The target was a nitroreductase family protein from Muribaculaceae, and the sequence used may represent just one domain of it.

Target sequence: MSLGSKKRRPFTELFYDRDFEHPLSPKNRFGLALEMMRLAPSSTNSQPWRAVVADDTVHFYYKPLSKSSVLDCGIGICHFHETEKYQSHNGKFFKATCPPVSHESWKYLYSYKSNS

The site combined a helical surface, including I77, C78 and H81, with strands bearing K92, F93, F94 and Y110 and the loops beside them. The binder was a nanobody of 126 residues. Both chains are numbered sequentially, without an antibody numbering scheme.

Starting nanobody: QVQLVESGGGSVQAGGSLRLSCAASGNLDNIVVFGWFRQAPGKEREGVAALALIFGTTYYADSVKGRFTVSLDNAKNTVYLQMNSLKPEDTALYYCAASPWFDSTGVLNESEYDYWGQGTQVTVSA

The predicted pose of the binder on its target:
């Protein structure tokens, strides 16, 4: 069997604007940080990270493809965070009690609220 | 709704070691960071160490780097502070703290923490 897919999913298949019905523009204020998340490594190139941007907040989800999916998503969020710090952007992570945006199968993990 | 109980404090000679424990209970669902703080007599409370759960990353005050280690036992919901090469200047009341918000730039700032334990005394004699 192959070592997994070599295809990188496009930005608009992973990241969304306010809800999961509207793809996010790569020109969004979080665009560079989300692009670095998109390029993060993942087990078998599964690319399980998903996100919804609402105003100054990013809500992170993962697609539960395997038991490594949550760890892969964590790596992606780390790339996002390092890119925000590189840009001198500050913010806070939190975990909402309910998924901020409902999805049938994708699992909510953490949120990031920009200070600016 | 979150309770934090520190233990493991005591008296030790300079150069010695102690391990503090912080047992966390209650509704921990939204907790994303734990911190350790200390207050020496006549001084303001200061951040010592922190553990951010989202990344598993640790943060230390310069005065304790290389000597102190923060860790978490998820199964027991217990945060530890291993303190090695203790100095008289480490004498203080040590507090465990927790927060539903994590800001890496303010992680050692007490104003970023919502929940606090009662403290455990550490005394280091010369």
């Amino acid at each position: 069997m192959s070592l997994g897919s070599k295809k990188r999913r496009p930005f608009t298949e992973l990241f969304y604007d306010r809800d999961f019905e509207h793809p996010l523009s790569p020109k969004n204020r979080f665009g560079l940080a989300l692009e670095m998340m998109r390029l993060a490594p993942s087990s078998t190139n599964s690319q399980p990270w998903r996100a919804v941007v609402a105003d100054d907040t990013v809500h992170f989800y993962y697609k539960p493809l395997s038991k490594s999916s949550v760890l892969d998503c964590g790596i992606g969020i780390c790339h996002f965070h390092e890119t925000e710090k590189y840009q001198s952007h500050n913010g806070k992570f939190f975990k909402a009690t309910c998924p901020p945006v409902s999805h049938e199968s994708w699992k909510y993990l953490y949120s990031y609220k920009s200070n600016s | 709704q979150v309770q934090l109980v520190e233990s493991g404090g005591g008296s030790v000679q300079a150069g010695g070691s102690l391990r503090l424990s912080c047992a966390a209970s209650g509704n921990l669902d939204n907790i994303v960071v734990f911190g350790w703080f200390r207050q020496a007599p006549g001084k303001e409370r200061e951040g010592v160490a922190a553990l951010a759960l989202i990344f598993g990353t640790t943060y230390y005050a310069d005065s304790v780097k290389g000597r102190f280690t923060v860790s978490l036992d998820n199964a027991k919901n217990t945060v530890y502070l291993q303190m090695n090469s203790l100095k008289p200047e480490d004498t203080a009341l040590y507090y465990c703290a927790a927060s539903p918000w994590f800001d890496s730039t303010g992680v050692l700032n007490e104003s970023e923490y919502d929940y606090w334990g009662q403290g455990t005394q550490v005394t280091v004699s010369a």

All structures and outcomes described here were computed, and none was tested in the laboratory.

At the outset, the nanobody's V32, in CDR1, lay against target F94 and Y110. In CDR2, I54 touched target F93 and Y110, while F55 rested on I77, C78, H81 and F93. CDR3 followed the strand around target F93 through W101, F102 and D103, and its E112 formed a salt bridge with target K92. Each mutant was made from, and compared with, the best design so far, called the parent.

## Mutant 1: position 55

Changing F to Y at position 55, in CDR2, was predicted to boost binding. The phenylalanine had packed against target I77, C78, H81 and F93. Tyrosine kept the helical contacts, exchanged F93 for G74, and formed a hydrogen bond to H81. Its hydroxyl group probably accounted for the gain, supplying a polar partner for the histidine while the ring still covered the helix. This mutant became the parent.

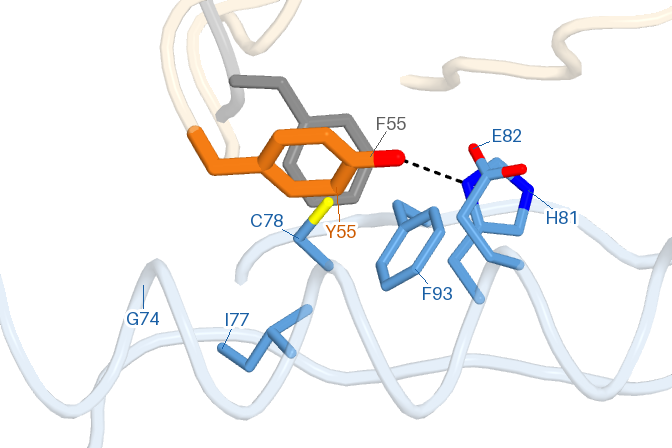
F to Y at position 55 near target G74, I77, C78, H81 and F93, with the old side chain in gray, the new one in orange and target residues in blue. Only one of the repeated predictions is pictured each time, with dashes for its possible hydrogen bonds; some don't hold up in repeat predictions, and the text doesn't count them.

## Mutant 2: positions 101, 102 and 105

Three CDR3 edits were combined: W to E at position 101, F to Y at position 102 and T to P at position 105. The predicted effect was negative. E101 replaced the tryptophan's packing on target K92 and F94 with a salt bridge to K92. Y102 preserved the packing on target H81 and F93 and the backbone hydrogen bond to F93, while P105 lost a marginal contact with target N90. This mutant alone could not show which edit was responsible, and the parent was retained.

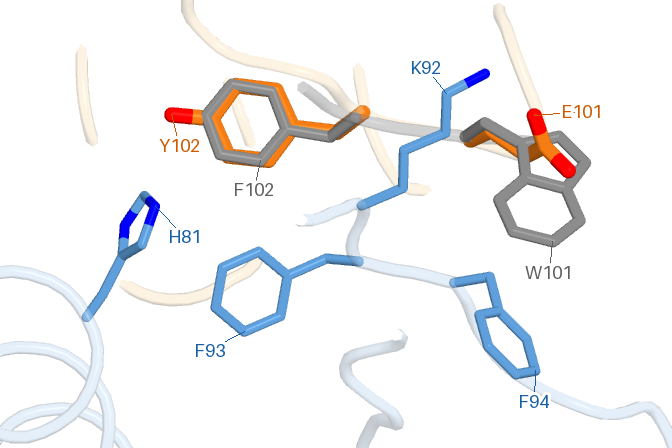
W to E at position 101 and F to Y at position 102, with target H81, K92, F93 and F94.

## Mutant 3: position 102

With F to R at position 102, computed binding went down sharply. In the parent, F102 lay against target H81 and F93, and its backbone was hydrogen bonded to that of F93. The mutant could not be placed reliably on the target, so its contacts were unknown. A flexible, positively charged side chain was presumably a poor substitute for a flat ring among these aromatic neighbours.

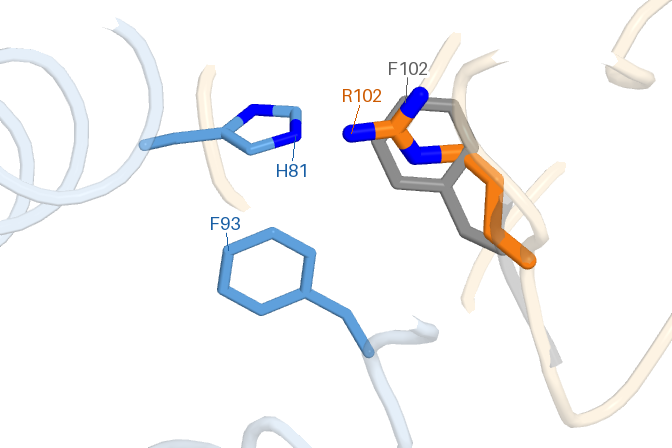
F to R at position 102 beside target H81 and F93, with the mutant laid onto the parent's pose.

## Mutant 4: position 54

The mutant carrying I to M at position 54, in CDR2, came out behind in the prediction. Both side chains packed against target F93 and Y110, so the contacts did not explain the difference. One possibility was that the compact, β-branched isoleucine fitted these rings better than the more flexible methionine.

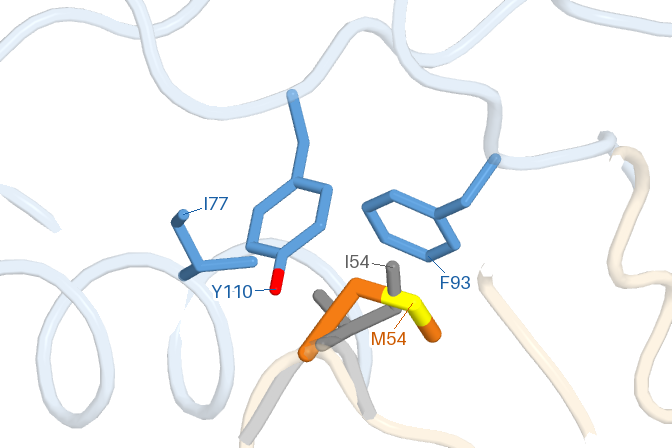
I to M at position 54, with target I77, F93 and Y110.

## Mutant 5: position 102

Replacing F with V at position 102 was predicted to diminish binding greatly. As with arginine, no dependable model of the complex emerged. Valine is nonpolar but short, and it probably could not span the surface of target H81 and F93 that phenylalanine had covered. Hydrophobicity alone appeared insufficient here.

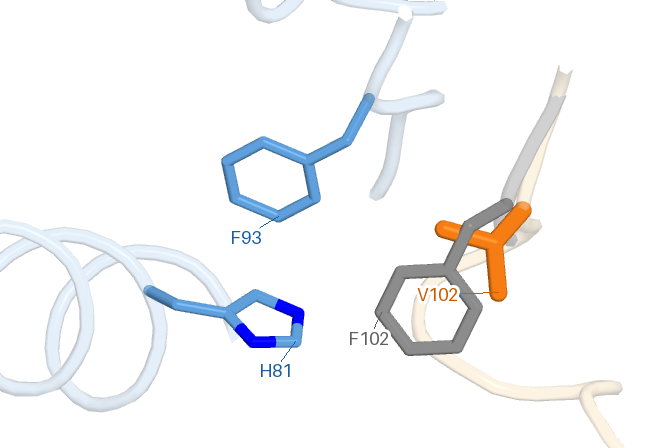
V in place of F at position 102, beside target H81 and F93.

## Mutant 6: position 101

When W to E at position 101 was made alone, computed binding went up. The tryptophan had lain against target K92 and F94, whereas the glutamate formed a salt bridge with K92, and the nanobody's E112 lost its own bridge to that lysine. The result suggested that the lysine was better served by a negative charge at position 101 than by a large ring.

It also implied that the loss in mutant 2 had come from Y102, P105 or the combination of edits. The nanobody with Y55 and E101 became the parent.

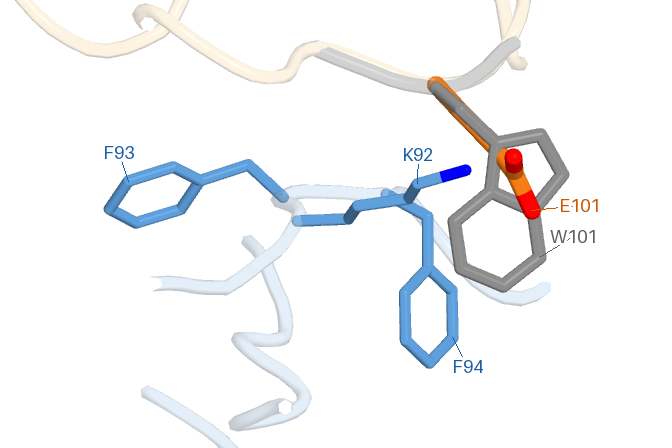
W to E at position 101, with target K92, F93 and F94.

## Mutant 7: positions 29, 102 and 112

This mutant joined D to G at position 29, in CDR1, with F to I at position 102 and E to D at position 112, both in CDR3. It came out far behind in the prediction, and its placement on the target was uncertain. In the parent, D29 had only grazed target K95, and E112 had only grazed K92, while F102 was engaged with F93 through both packing and a backbone hydrogen bond. Given the valine result, loss of the ring was the likeliest cause, although the edits were not separated.

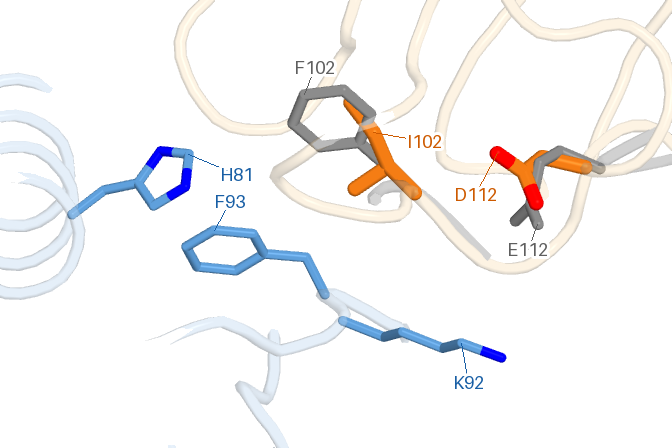
F to I at position 102 and E to D at position 112, with target H81, K92 and F93.

## Mutant 8: position 112

For E to W at position 112, the predicted effect was strongly negative. The glutamate had made only slight contact with target K92, and the tryptophan packed against it, so the contacts gave no clear reason for the loss. The edit may have removed a useful charge near the lysine, or its bulk may have disturbed CDR3. A closer contact was not necessarily a better one.

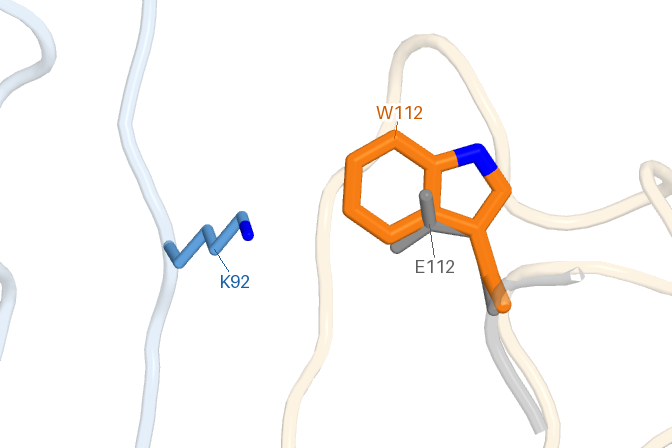
E to W at position 112, next to target K92.

## Mutant 9: position 29

Computed binding went down when D was changed to L at position 29. The aspartate had brushed target K95, and the leucine brushed K95 and T97. Such marginal contacts explained little. Leucine may have given up a weak attraction to the lysine without finding a nonpolar surface in return.

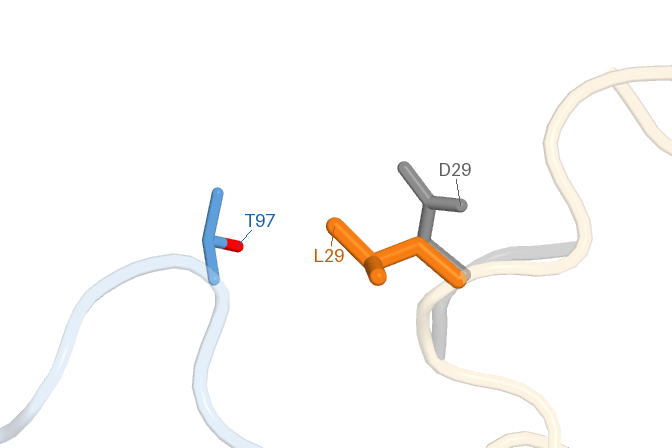
D to L at position 29, near target T97.

## Mutant 10: position 103

The edit D to N at position 103, in CDR3, left predicted binding essentially unchanged. Both residues packed against target K92, and neither formed a salt bridge with it. Because asparagine resembles aspartate in shape but is neutral, the charge here seemed dispensable. The parent kept D103.

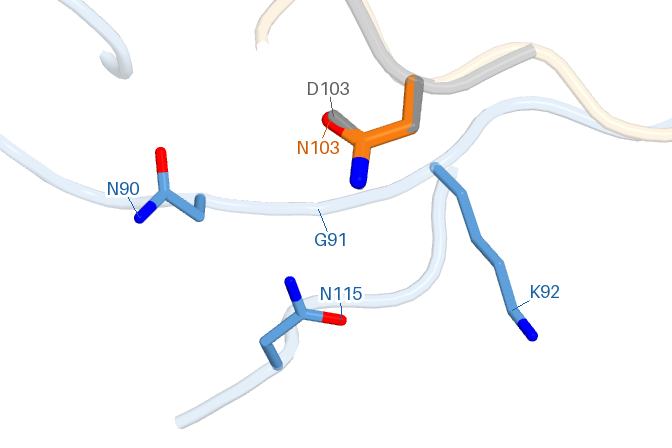
D to N at position 103, with target N90, G91, K92 and N115.

## Mutant 11: positions 57, 100 and 104

T to S at position 57, in CDR2, was combined with P to L at position 100 and S to E at position 104, in CDR3. The mutant came out ahead in the prediction. Position 57 had no stable target contact before or after, and position 100 stayed at the margin, near target F93 and F94. S104 had scarcely reached target H81 and K85, but E104 packed against both and formed a salt bridge with K85. The nanobody's N30 also gained a hydrogen bond to the backbone of target K95.

The longer, acidic side chain at position 104 offered a plausible explanation, but removing a proline could also have reshaped CDR3, and no edit could be credited individually. All three were carried into the new parent.

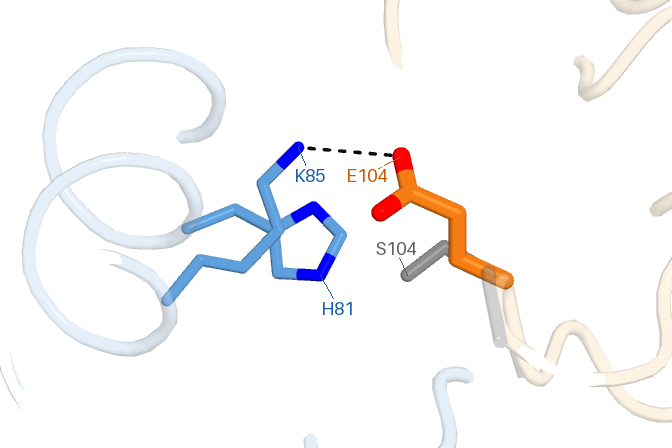
S to E at position 104, with target H81 and K85.

## Mutant 12: positions 54, 55 and 104

Together, I to L at position 54, Y to F at position 55 and E to P at position 104 were predicted to diminish binding severely. F55 lost the hydrogen bond to target H81 and the contact with G74, although it touched F93. P104 still met H81 but could not form the salt bridge with K85. L54 added packing on target I77 and a backbone hydrogen bond to Y110, while the nanobody's L53 lost its own bond to Y110.

Elsewhere, E101 gained packing on target K92, and E112 regained its salt bridge there. These gains apparently did not offset the lost polar contacts with the helical surface, though each edit's share was unknown.

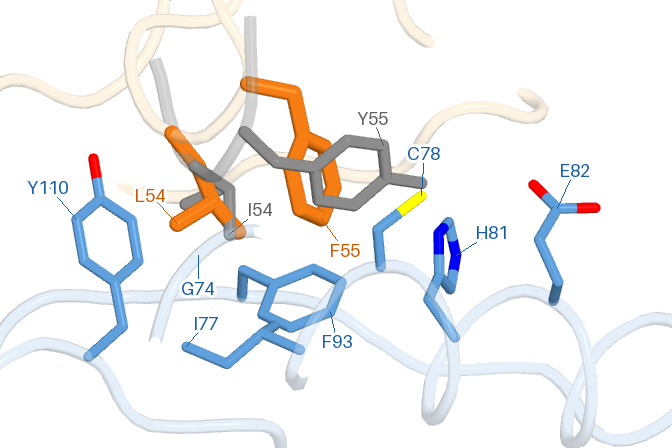
I to L at position 54 and Y to F at position 55, with target G74, I77, C78, H81, F93 and Y110.

## Mutant 13: position 30

The predicted effect of N to R at position 30, in CDR1, was neutral. Arginine maintained the hydrogen bond to the backbone of target K95 and added packing on T97. In CDR2, I54 gained contact with target I77, but L53 lost its backbone hydrogen bond to Y110. These changes may have balanced one another, and the parent kept N30.

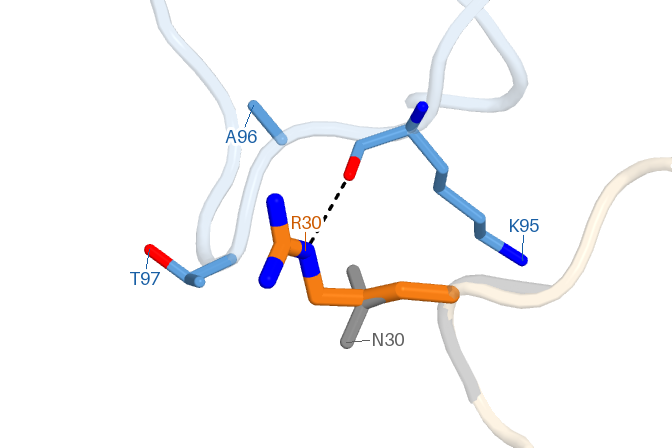
N to R at position 30, with target K95, A96 and T97.

## Mutant 14: position 102

Changing F to M at position 102 had a negative predicted effect. Methionine preserved the backbone hydrogen bond and packing with target F93 but lost contact with H81, while the nanobody's I54 gained contact with target I77. The loss was milder than those seen with arginine or valine in an earlier parent. A long, nonpolar side chain seemed able to do part of the ring's work.

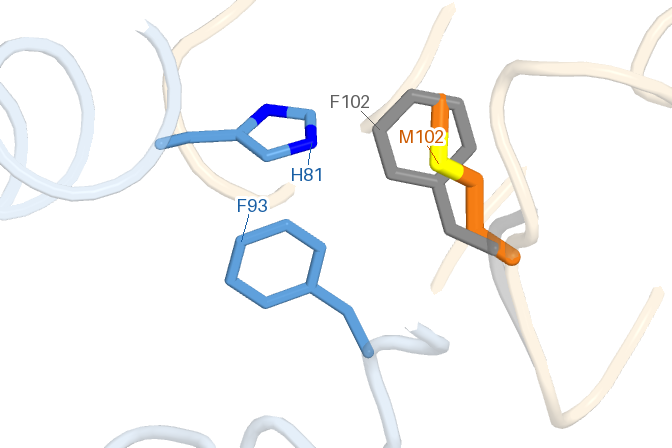
F to M at position 102, beside target H81 and F93.

## Mutant 15: position 54

On its own, I to L at position 54 came out behind in the prediction. Leucine kept the packing on target F93 and Y110, reached I77 and formed a backbone hydrogen bond to Y110, and the nanobody's V32 gained contact with target K95. However, L53 lost its bond to Y110, and Y55 lost its packing on target G74 and I77. Moving the side chain's branch point probably shifted CDR2 at the expense of these neighbours. The loss was smaller than in mutant 12, suggesting that the edits at positions 55 and 104 had jointly added to that one.

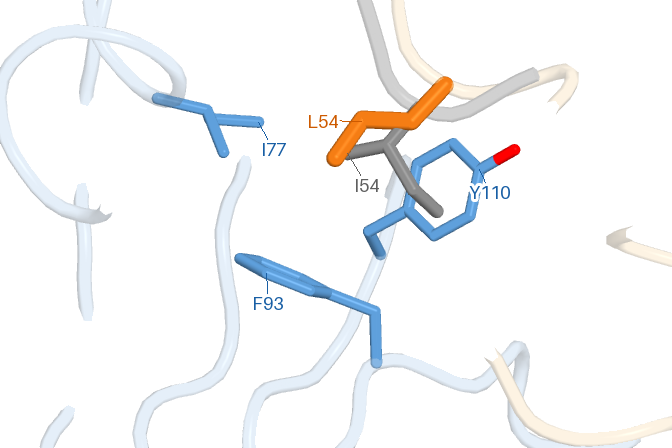
I to L at position 54, with target I77, F93 and Y110.

## The resulting design

The best design was mutant 11, which carried F to Y at position 55, T to S at position 57, P to L at position 100, W to E at position 101 and S to E at position 104. It came out far ahead of the starting nanobody in the prediction, and its interface was modelled with confidence.

Final nanobody: QVQLVESGGGSVQAGGSLRLSCAASGNLDNIVVFGWFRQAPGKEREGVAALALIYGSTYYADSVKGRFTVSLDNAKNTVYLQMNSLKPEDTALYYCAASLEFDETGVLNESEYDYWGQGTQVTVSA

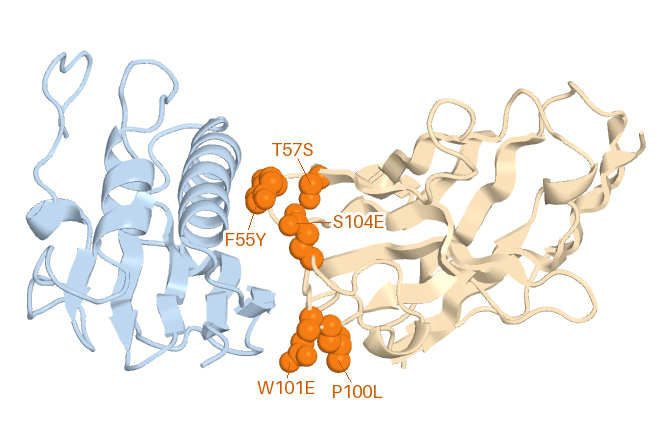
The final complex, with the target in pale blue, the nanobody in pale orange and the side chains that differ from the start as orange spheres.

For this target, the predictions favored a nonpolar centre flanked by polar contacts. At the centre, the binder's F102 covered target H81 and F93 and paired with the F93 backbone, I54 fitted against F93 and Y110, and Y55 lay on the helix and hydrogen bonded to H81. Around them, glutamate was favored at position 101, facing target K92, and glutamate at position 104 paired with K85 as part of a favorable set of edits. Binder N30, V32 and L53 supported the interface through target K95, F94 and Y110, and positions 30 and 103 each tolerated the alternative tried.

The predictions argued against replacing the ring at position 102, especially with a short or positively charged side chain, and against exchanging I54 for leucine or methionine. They also disfavored putting leucine or tryptophan in place of the outlying acidic residues D29 and E112, respectively, even though those residues made little direct contact with the target.